# Self-Test: What Makes a Nanobody Suit This Target?

The target is a polymerase beta nucleotidyltransferase domain-containing protein from Saganbacteria.

Target sequence: MVNPASEKILSDVKVIVLRVILNYLPQKNVFIFLFGSQVSKEEFSASDIDVGLLCDDKVDNSILVKIKDEIAEKVRTLRHIDLIDFNTVNDKLFLESALRRIIIWHETPKSKIYLDNLKKRLGV

Starting nanobody, with residues counted straight along the chain: DVQLVESGGGLVQPGGSLRLSCAASESIFRGGRMAWYRQGPGEQRELVAVIDSGGRTNYADSVKGRFTISRDNAKNMVYLLMSNLRPEDTAVYYCNRPYHNPWGQGTQVTVSS

Here is the predicted structure of the unmutated complex.
Amino acid sequence: MVNPASEKILSDVKVIVLRVILNYLPQKNVFIFLFGSQVSKEEFSASDIDVGLLCDDKVDNSILVKIKDEIAEKVRTLRHIDLIDFNTVNDKLFLESALRRIIIWHETPKSKIYLDNLKKRLGV
Amino acid sequence: DVQLVESGGGLVQPGGSLRLSCAASESIFRGGRMAWYRQGPGEQRELVAVIDSGGRTNYADSVKGRFTISRDNAKNMVYLLMSNLRPEDTAVYYCNRPYHNPWGQGTQVTVSS
């Protein structure tokens, strides 16, 4: 269940997260999505905001750290932002759990197939 | 700061049971997805059970029906109830948030007659 205050916080977080990611990854086709508890009917408390990121390949670790640091600096909520580069995901079990339900935050014509390709590669 | 403490391991006979506990700091646990992993001798660490913030679970085929992951959000605790243990379950067991560092020290489970 999502109340109006939680929806506002999530919307504000989305704007900041998208801005930061796209600034660090200009000219990239990225697929960005919300997963986990924030898309669940049973969410009533402060929980992590789980954000998935997919490019055509793994994001360089030094860039990913900068993205995470800037998001943490700019987002002013009690909730932690858990950003995962899904090109690093190699556990079928995790992927199945994460993808039970998602909300797409950003995609391009090219990037919208990246998640399906990952699912195919891991047999999900 | 110690952020993850696994406990409850030990020596148990085949067919026996153990309950593992994981105390996680609020910064690791706080309403997020948690998991149990294991690493046997000479093997890579593998994911065995996942629980999301809403309590929904998923299990590796090798442990499905025998292991139960659970959580207590008020105490920042994650548990793994292991039943009908087999020698191949022998491993160091770790809890963590998936794709997160650092790891705790783990807790040893040895299934042997």

Every structure and every binding result below comes from calculation; nothing here has been tested in a laboratory.

## Round 1: G31L

G31 sits in CDR1 of the starting nanobody, which is the first current lead. What happens when this glycine becomes leucine?

Predicted binding is much weaker, so the current lead keeps G31. In the lead, G31 lies at the edge of the interface, only just reaching the target's S37, A46, S47 and D48. With L31, the model cannot place the nanobody on the target with any confidence, so there are no new contacts to read. Size is a likely problem: glycine has no side chain, and leucine brings a bulky one to a spot close to the target.

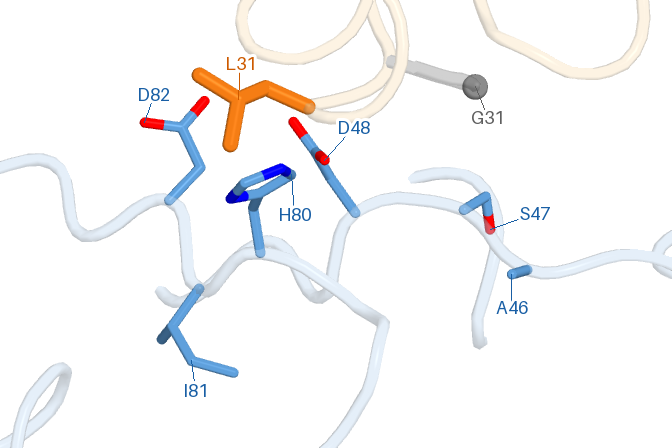
G31L, with the old side chain in gray, the new one in orange and target residues A46, S47, D48, H80, I81 and D82 in blue, the variant being laid onto the earlier design's pose. The close-ups each come from a single predicted structure, whose polar contacts are dashed; only those that persist from model to model count as bonds in the text.

## Round 2: Y99H

Y99 is in CDR3. Histidine is also a ring, but a smaller and more polar one. Can it stand in for tyrosine?

Predicted binding is weaker with H99, and Y99 stays. The tyrosine rests against the target's V89 and F94 and hydrogen-bonds to N90 and D91, reaching both their side chains and their backbone. The histidine still touches V89 and F94 but makes none of those hydrogen bonds. Elsewhere, the binder's N58 gains a hydrogen bond to the target's R100, while the binder's R56 comes near R101, which carries the same charge. The lost hydrogen bonds probably account for much of the drop.

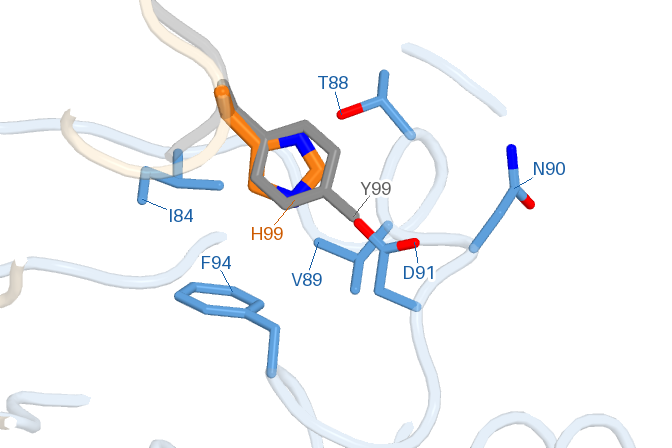
Y99H, shown with target residues I84, T88, V89, N90, D91 and F94.

## Round 3: Y99R

Now the same CDR3 tyrosine is exchanged for arginine, which is long, flexible and positively charged. The target has acidic residues nearby, D91 among them. Does the charge help?

It does not appear to: predicted binding is much weaker, and the lead is unchanged. The model finds no reliable placement for this variant, so what R99 would touch is unknown. What is given up is clearer, namely an aromatic ring against V89 and F94 and the hydrogen bonds to N90 and D91. Arginine's charge is probably a poor match for the nonpolar part of that surface.

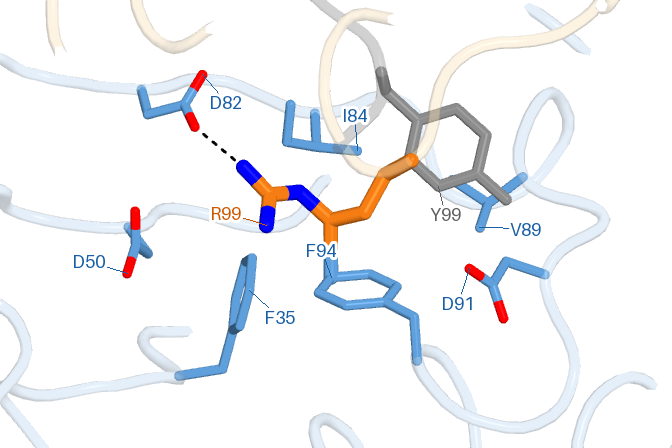
Y99R, shown with target residues F35, D50, D82, I84, V89, D91 and F94.

## Round 4: G31Y

Back in CDR1, G31 is replaced by tyrosine, which has an aromatic ring and a hydroxyl group. Could a side chain that can also hydrogen-bond make use of this position?

Once more predicted binding is much weaker, and G31 remains in the current lead. The glycine makes only marginal contact with S37, A46, S47 and D48, and the tyrosine variant has no dependable predicted placement. L31 and Y31 differ in polarity but share bulk, so the simplest inference is that this position has little room for a large side chain.

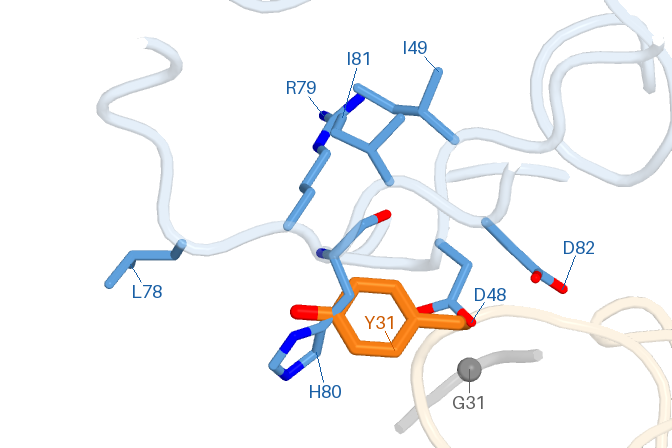
G31Y, laid onto the earlier design's pose, with target residues D48, I49, L78, R79, H80, I81 and D82.

## Round 5: R33L

R33, also in CDR1, forms a salt bridge with the target's D50. What is the effect of replacing it with leucine, which has no charge at all?

Predicted binding is stronger, and L33 is carried forward into a new current lead. The arginine also lies against F35 and F94; the leucine gives up F35 and D50 but keeps F94 and adds A98. Meanwhile, the binder's R30 picks up a salt bridge and a backbone-to-backbone hydrogen bond with D48, although L47 no longer touches F94. A nonpolar side chain probably suits F94 and A98 better, and R30's new link to D48 may make up for the lost charge pair.

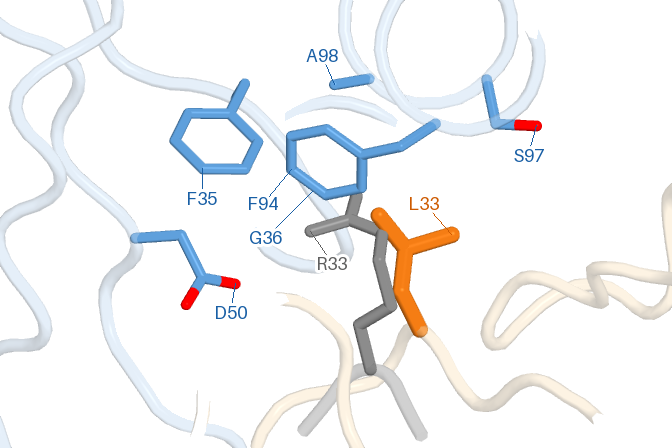
R33L, shown with target residues F35, G36, D50, F94, S97 and A98.

## Round 6: Y99R

With L33 in place, Y99R is put to the test again. Does the new background change the answer?

Predicted binding is again much weaker than the lead's, so Y99 stays. This time there is a pose to inspect. R99 touches I84 and V89 and hydrogen-bonds to T88, but contact with F94 and the hydrogen bonds to N90 and D91 are gone. Other binder residues lose out too: D52 its salt bridge with R100, S53 its contact with F44, and H100 its hydrogen bond to D82. Arginine seems unable to replace the tyrosine's mix of aromatic contact and hydrogen bonding.

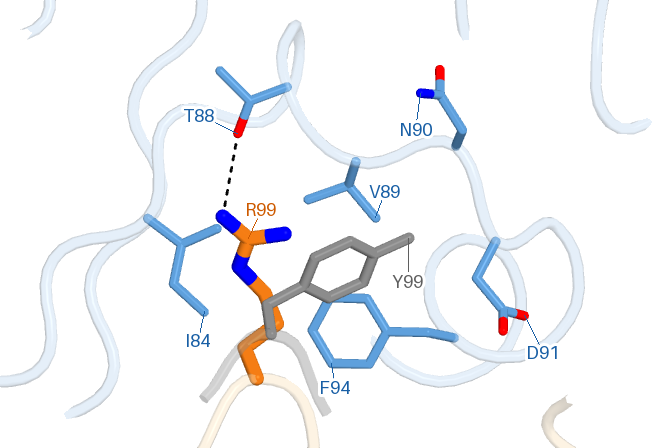
Y99R on the newer lead, shown with target residues I84, T88, V89, N90, D91 and F94.

## Round 7: R97Y

R97, in CDR3, faces three acidic target residues: D48, D50 and D82. Would a tyrosine, able to hydrogen-bond but uncharged, serve as well?

The prediction says no, with much weaker binding, and R97 is kept. The arginine forms salt bridges with all three aspartates. Y97 still hydrogen-bonds to all three, the binder's Y37 gains a hydrogen bond to D91, and Y99 newly touches I84, while H100 loses its hydrogen bond to D82. Since the partners are the same, the likeliest cause is the missing positive charge among three negative ones.

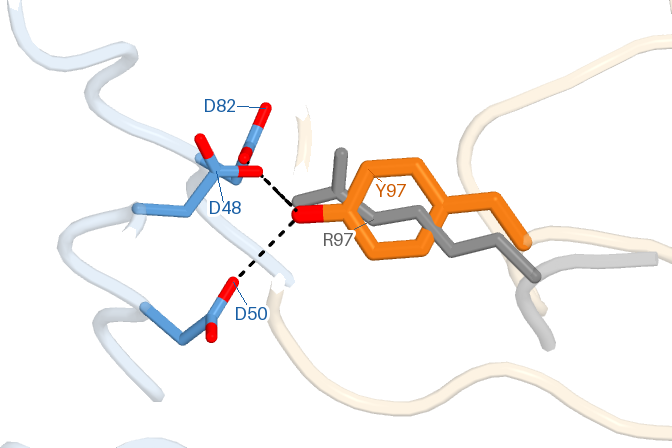
R97Y, shown with target residues D48, D50 and D82.

## Round 8: V50W and R56W

Two CDR2 residues change at once, V50 and R56, both to tryptophan. Does more aromatic surface improve the fit?

Predicted binding is weaker, and neither mutation is kept. V50 rests on L93 in the lead; W50 instead covers F94, S97 and A98 and hydrogen-bonds to S97. R56 lies along R100, a residue of like charge, whereas W56 meets S37 and S40. The whole nanobody shifts, and R30 loses both its salt bridge and its backbone hydrogen bond with D48. That loss may outweigh the added contact, but the two mutations cannot be judged separately.

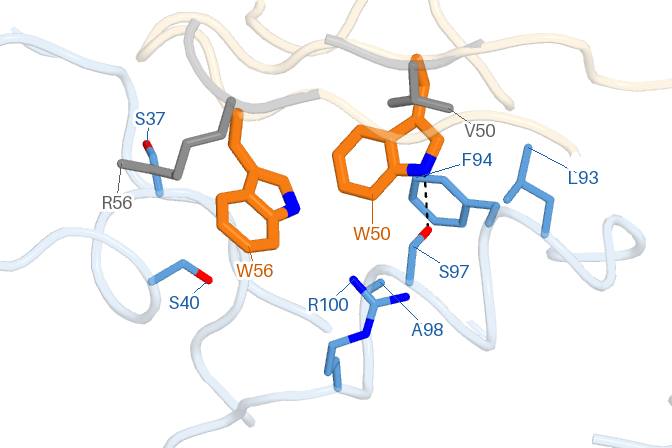
V50W and R56W, with the old binder laid onto the new pose and target residues S37, S40, L93, F94, S97, A98 and R100.

## Round 9: G32S

G32 is the CDR1 neighbor of G31. What does a serine, small and polar, do here?

It gives stronger predicted binding, so S32 joins L33 in the current lead. The glycine makes only slight contact with F44. The serine settles against G36 and S37 and hydrogen-bonds to D50, and L33 gains contact with S97. A small hydroxyl-bearing side chain probably fits this spot because it adds a hydrogen bond without much bulk.

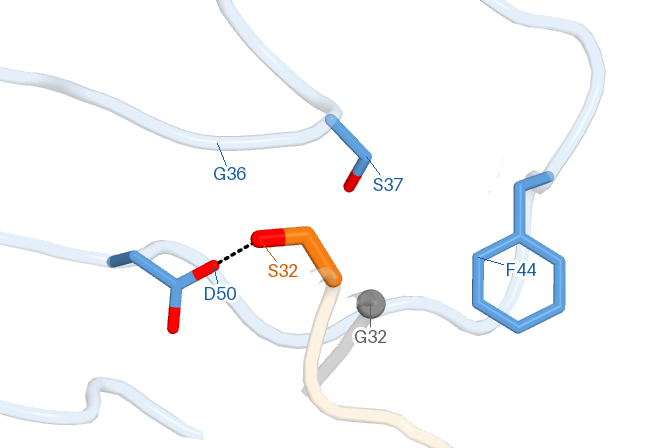
G32S, shown with target residues G36, S37, F44 and D50.

## Round 10: S32L and T57P

The new serine is now changed to leucine, and T57 in CDR2 becomes proline in the same step. How does the pair fare?

Predicted binding is much weaker, and both mutations are dropped. L32 keeps its contact with G36 but loses S37 and the hydrogen bond to D50. T57 has only a faint contact with R100, and P57 has no lasting one. Around them, F29 leaves F44, R30 leaves H80 and L33 leaves A98. Losing the polar link to D50 is a plausible part of the cause, though the proline's share is unknown.

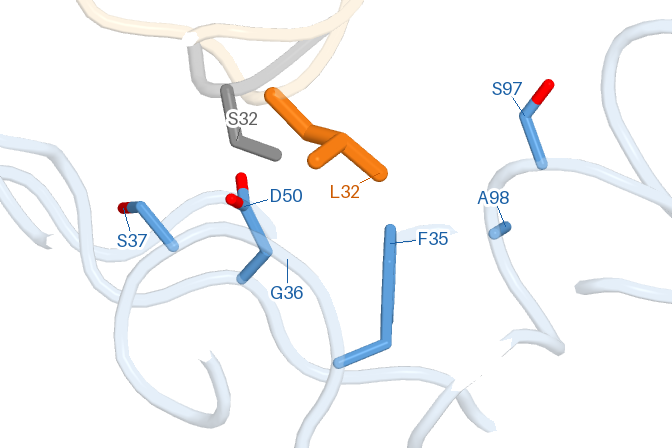
S32L, shown with target residues F35, G36, S37, D50, S97 and A98.

## Round 11: L33Y and Y99M

Here L33 in CDR1 becomes tyrosine while Y99 in CDR3 becomes methionine. Is the combination an advance?

Predicted binding is stronger, and both mutations enter the current lead alongside S32. Y33 keeps F94, S97 and A98, adds F35 and G36, and hydrogen-bonds to the backbone of S97. M99 gives up the hydrogen bonds to N90 and D91 but touches I84 and T88 as well as V89 and F94. S32 now hydrogen-bonds to S37, while F29 and N73 lose contact with F44. The broader contact of Y33 may be what helps, but this round cannot divide the credit.

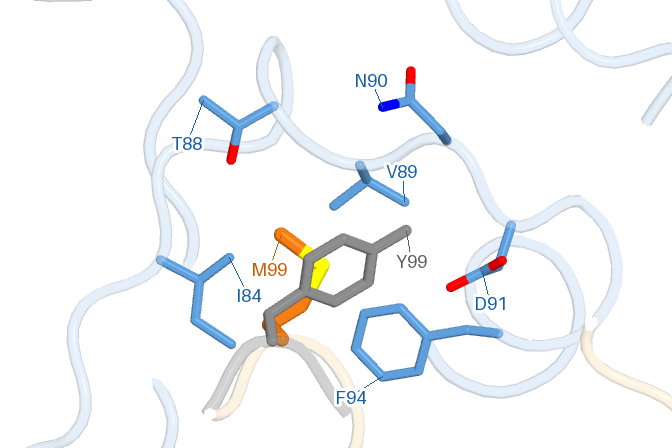
Y99M, shown with target residues I84, T88, V89, N90, D91 and F94.

## Round 12: V50Y

V50, the CDR2 residue resting on L93, is now changed alone, to tyrosine. Does the larger ring find a place?

Not in the model: predicted binding is much weaker, and V50 stays. The nanobody takes up a different pose, in which Y50 lies against P109 rather than L93. Bulk at this position may be incompatible with the lead's way of docking.

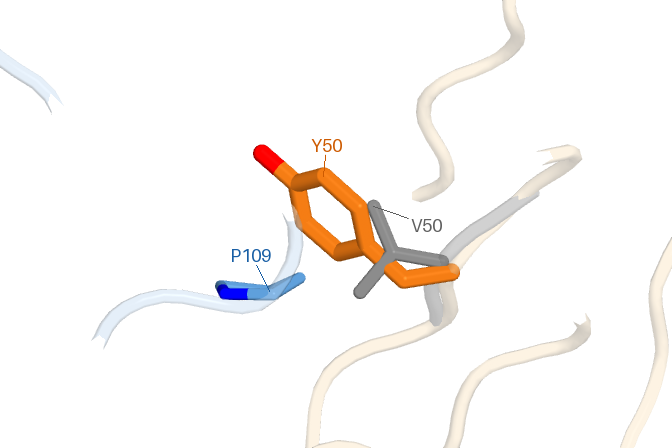
V50Y, with the old binder laid onto the new pose and target residue P109.

## Round 13: F29G and M99Y

M99 goes back to tyrosine while F29, in CDR1, becomes glycine. Does the design gain or lose?

Neither, to any clear degree: predicted binding is about the same, so the lead keeps F29 and M99. F29 only grazes F44, and G29 has no steady contact. Y99 recovers its hydrogen bonds to N90 and D91 but gives up I84 and T88. N58 gains contact with L93 and H100 a hydrogen bond to D82, yet R30 loses its backbone link to D48, Y33 its hydrogen bond to S97 and D52 its salt bridge with R100. Gains and losses seem to balance.

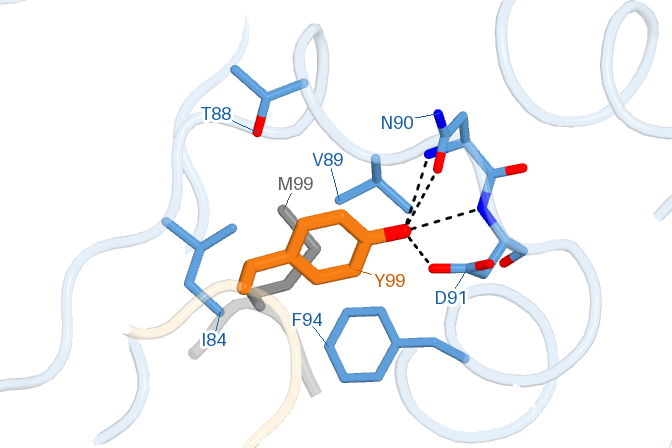
M99Y, shown with target residues I84, T88, V89, N90, D91 and F94.

## Round 14: N58F

N58, in CDR2, hydrogen-bonds to the target's E96. What if it becomes phenylalanine, trading polarity for a ring?

Predicted binding is weaker, and N58 is retained. F58 touches L93, S97 and R100, and L47 regains F94, but the hydrogen bond to E96 is lost. So are D52's salt bridge with R100 and G54's backbone hydrogen bond to E42. The extra contact probably does not repay the lost polar links.

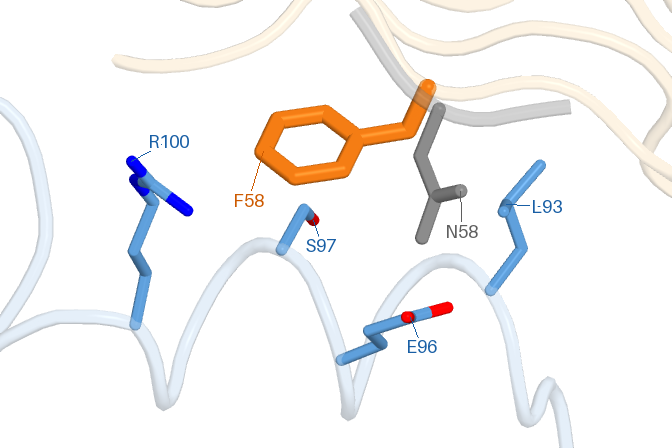
N58F, shown with target residues L93, E96, S97 and R100.

## Round 15: S53A

S53 is a CDR2 residue, and alanine removes its hydroxyl. Does that matter?

Hardly, it seems. Predicted binding is about the same, and the lead keeps S53. The serine has only light contact with S37, E42 and F44; the alanine has equally light contact with S37 and A46, and N73 regains F44. With no hydrogen bond from S53 at stake, a small effect is reasonable.

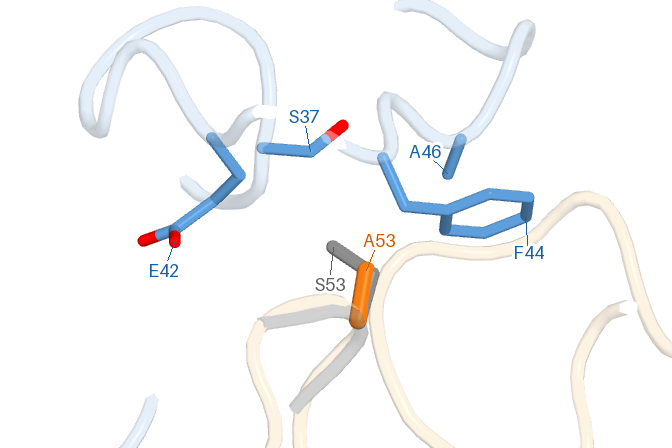
S53A, shown with target residues S37, E42, F44 and A46.

## Round 16: P98R

P98 lies in CDR3 between R97 and M99, and here it becomes arginine. Can another positive charge be useful in this loop?

Predicted binding is much weaker, and P98 stays. The proline rests against F94. The arginine variant has no trustworthy placement, so its contacts cannot explain the result, though replacing a compact nonpolar residue with a long charged one is a probable mismatch for F94.

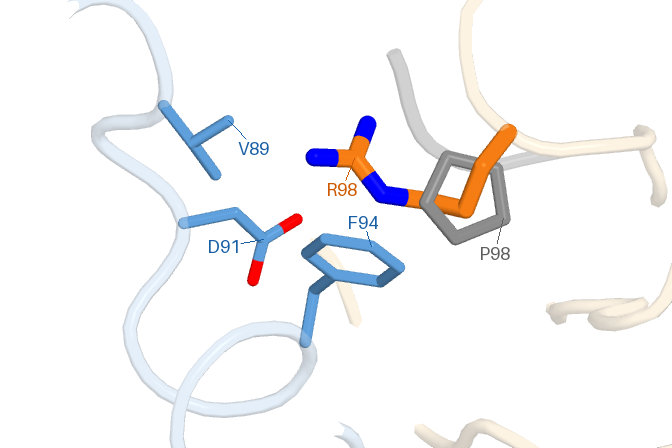
P98R, shown with target residues V89, D91 and F94.

## What does this target want from a binder?

The best design overall is the lead from round 11, which differs from the start by G32S, R33Y and Y99M. Its predicted binding is much stronger than the start's.

Final nanobody: DVQLVESGGGLVQPGGSLRLSCAASESIFRGSYMAWYRQGPGEQRELVAVIDSGGRTNYADSVKGRFTISRDNAKNMVYLLMSNLRPEDTAVYYCNRPMHNPWGQGTQVTVSS

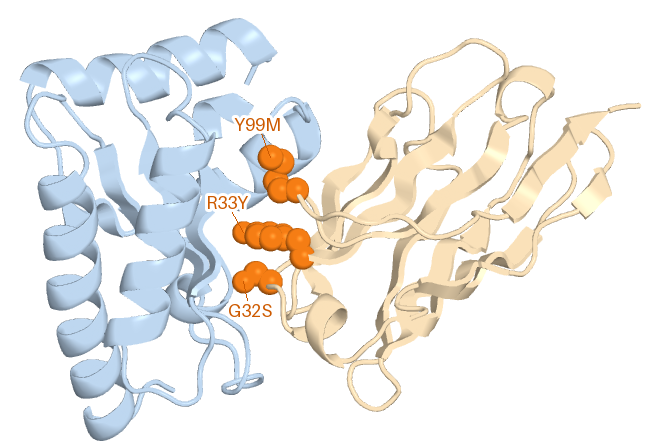
The whole final complex, with the target in pale blue, the binder in pale orange and the side chains that differ from the start as orange spheres.

The predictions favor positive charge where the target is acidic. R97 should remain arginine to meet D48, D50 and D82, since tyrosine's hydrogen bonds are not enough. R30 pairs with D48 in the final design, though it is never mutated itself.

Around F94, they favor nonpolar or aromatic side chains. At position 33, leucine improves on arginine, and tyrosine appears in a further gain shared with Y99M. Position 99 accepts tyrosine or methionine with similar results, although F29G accompanies that comparison; histidine is worse and arginine much worse. Proline is preferred to arginine at 98.

Small residues matter where space seems short. Position 31 favors glycine over leucine or tyrosine. Position 32 favors serine over glycine, and leucine fails there, though alongside T57P. Position 50 favors valine: tyrosine does badly alone, and tryptophan does poorly together with R56W. N58 is better left polar, facing E96, while position 53 tolerates serine or alanine.

What to avoid, then, is bulk at 31 and 50, arginine at 98 and 99, and any trade of a well-placed polar link for mere extra surface.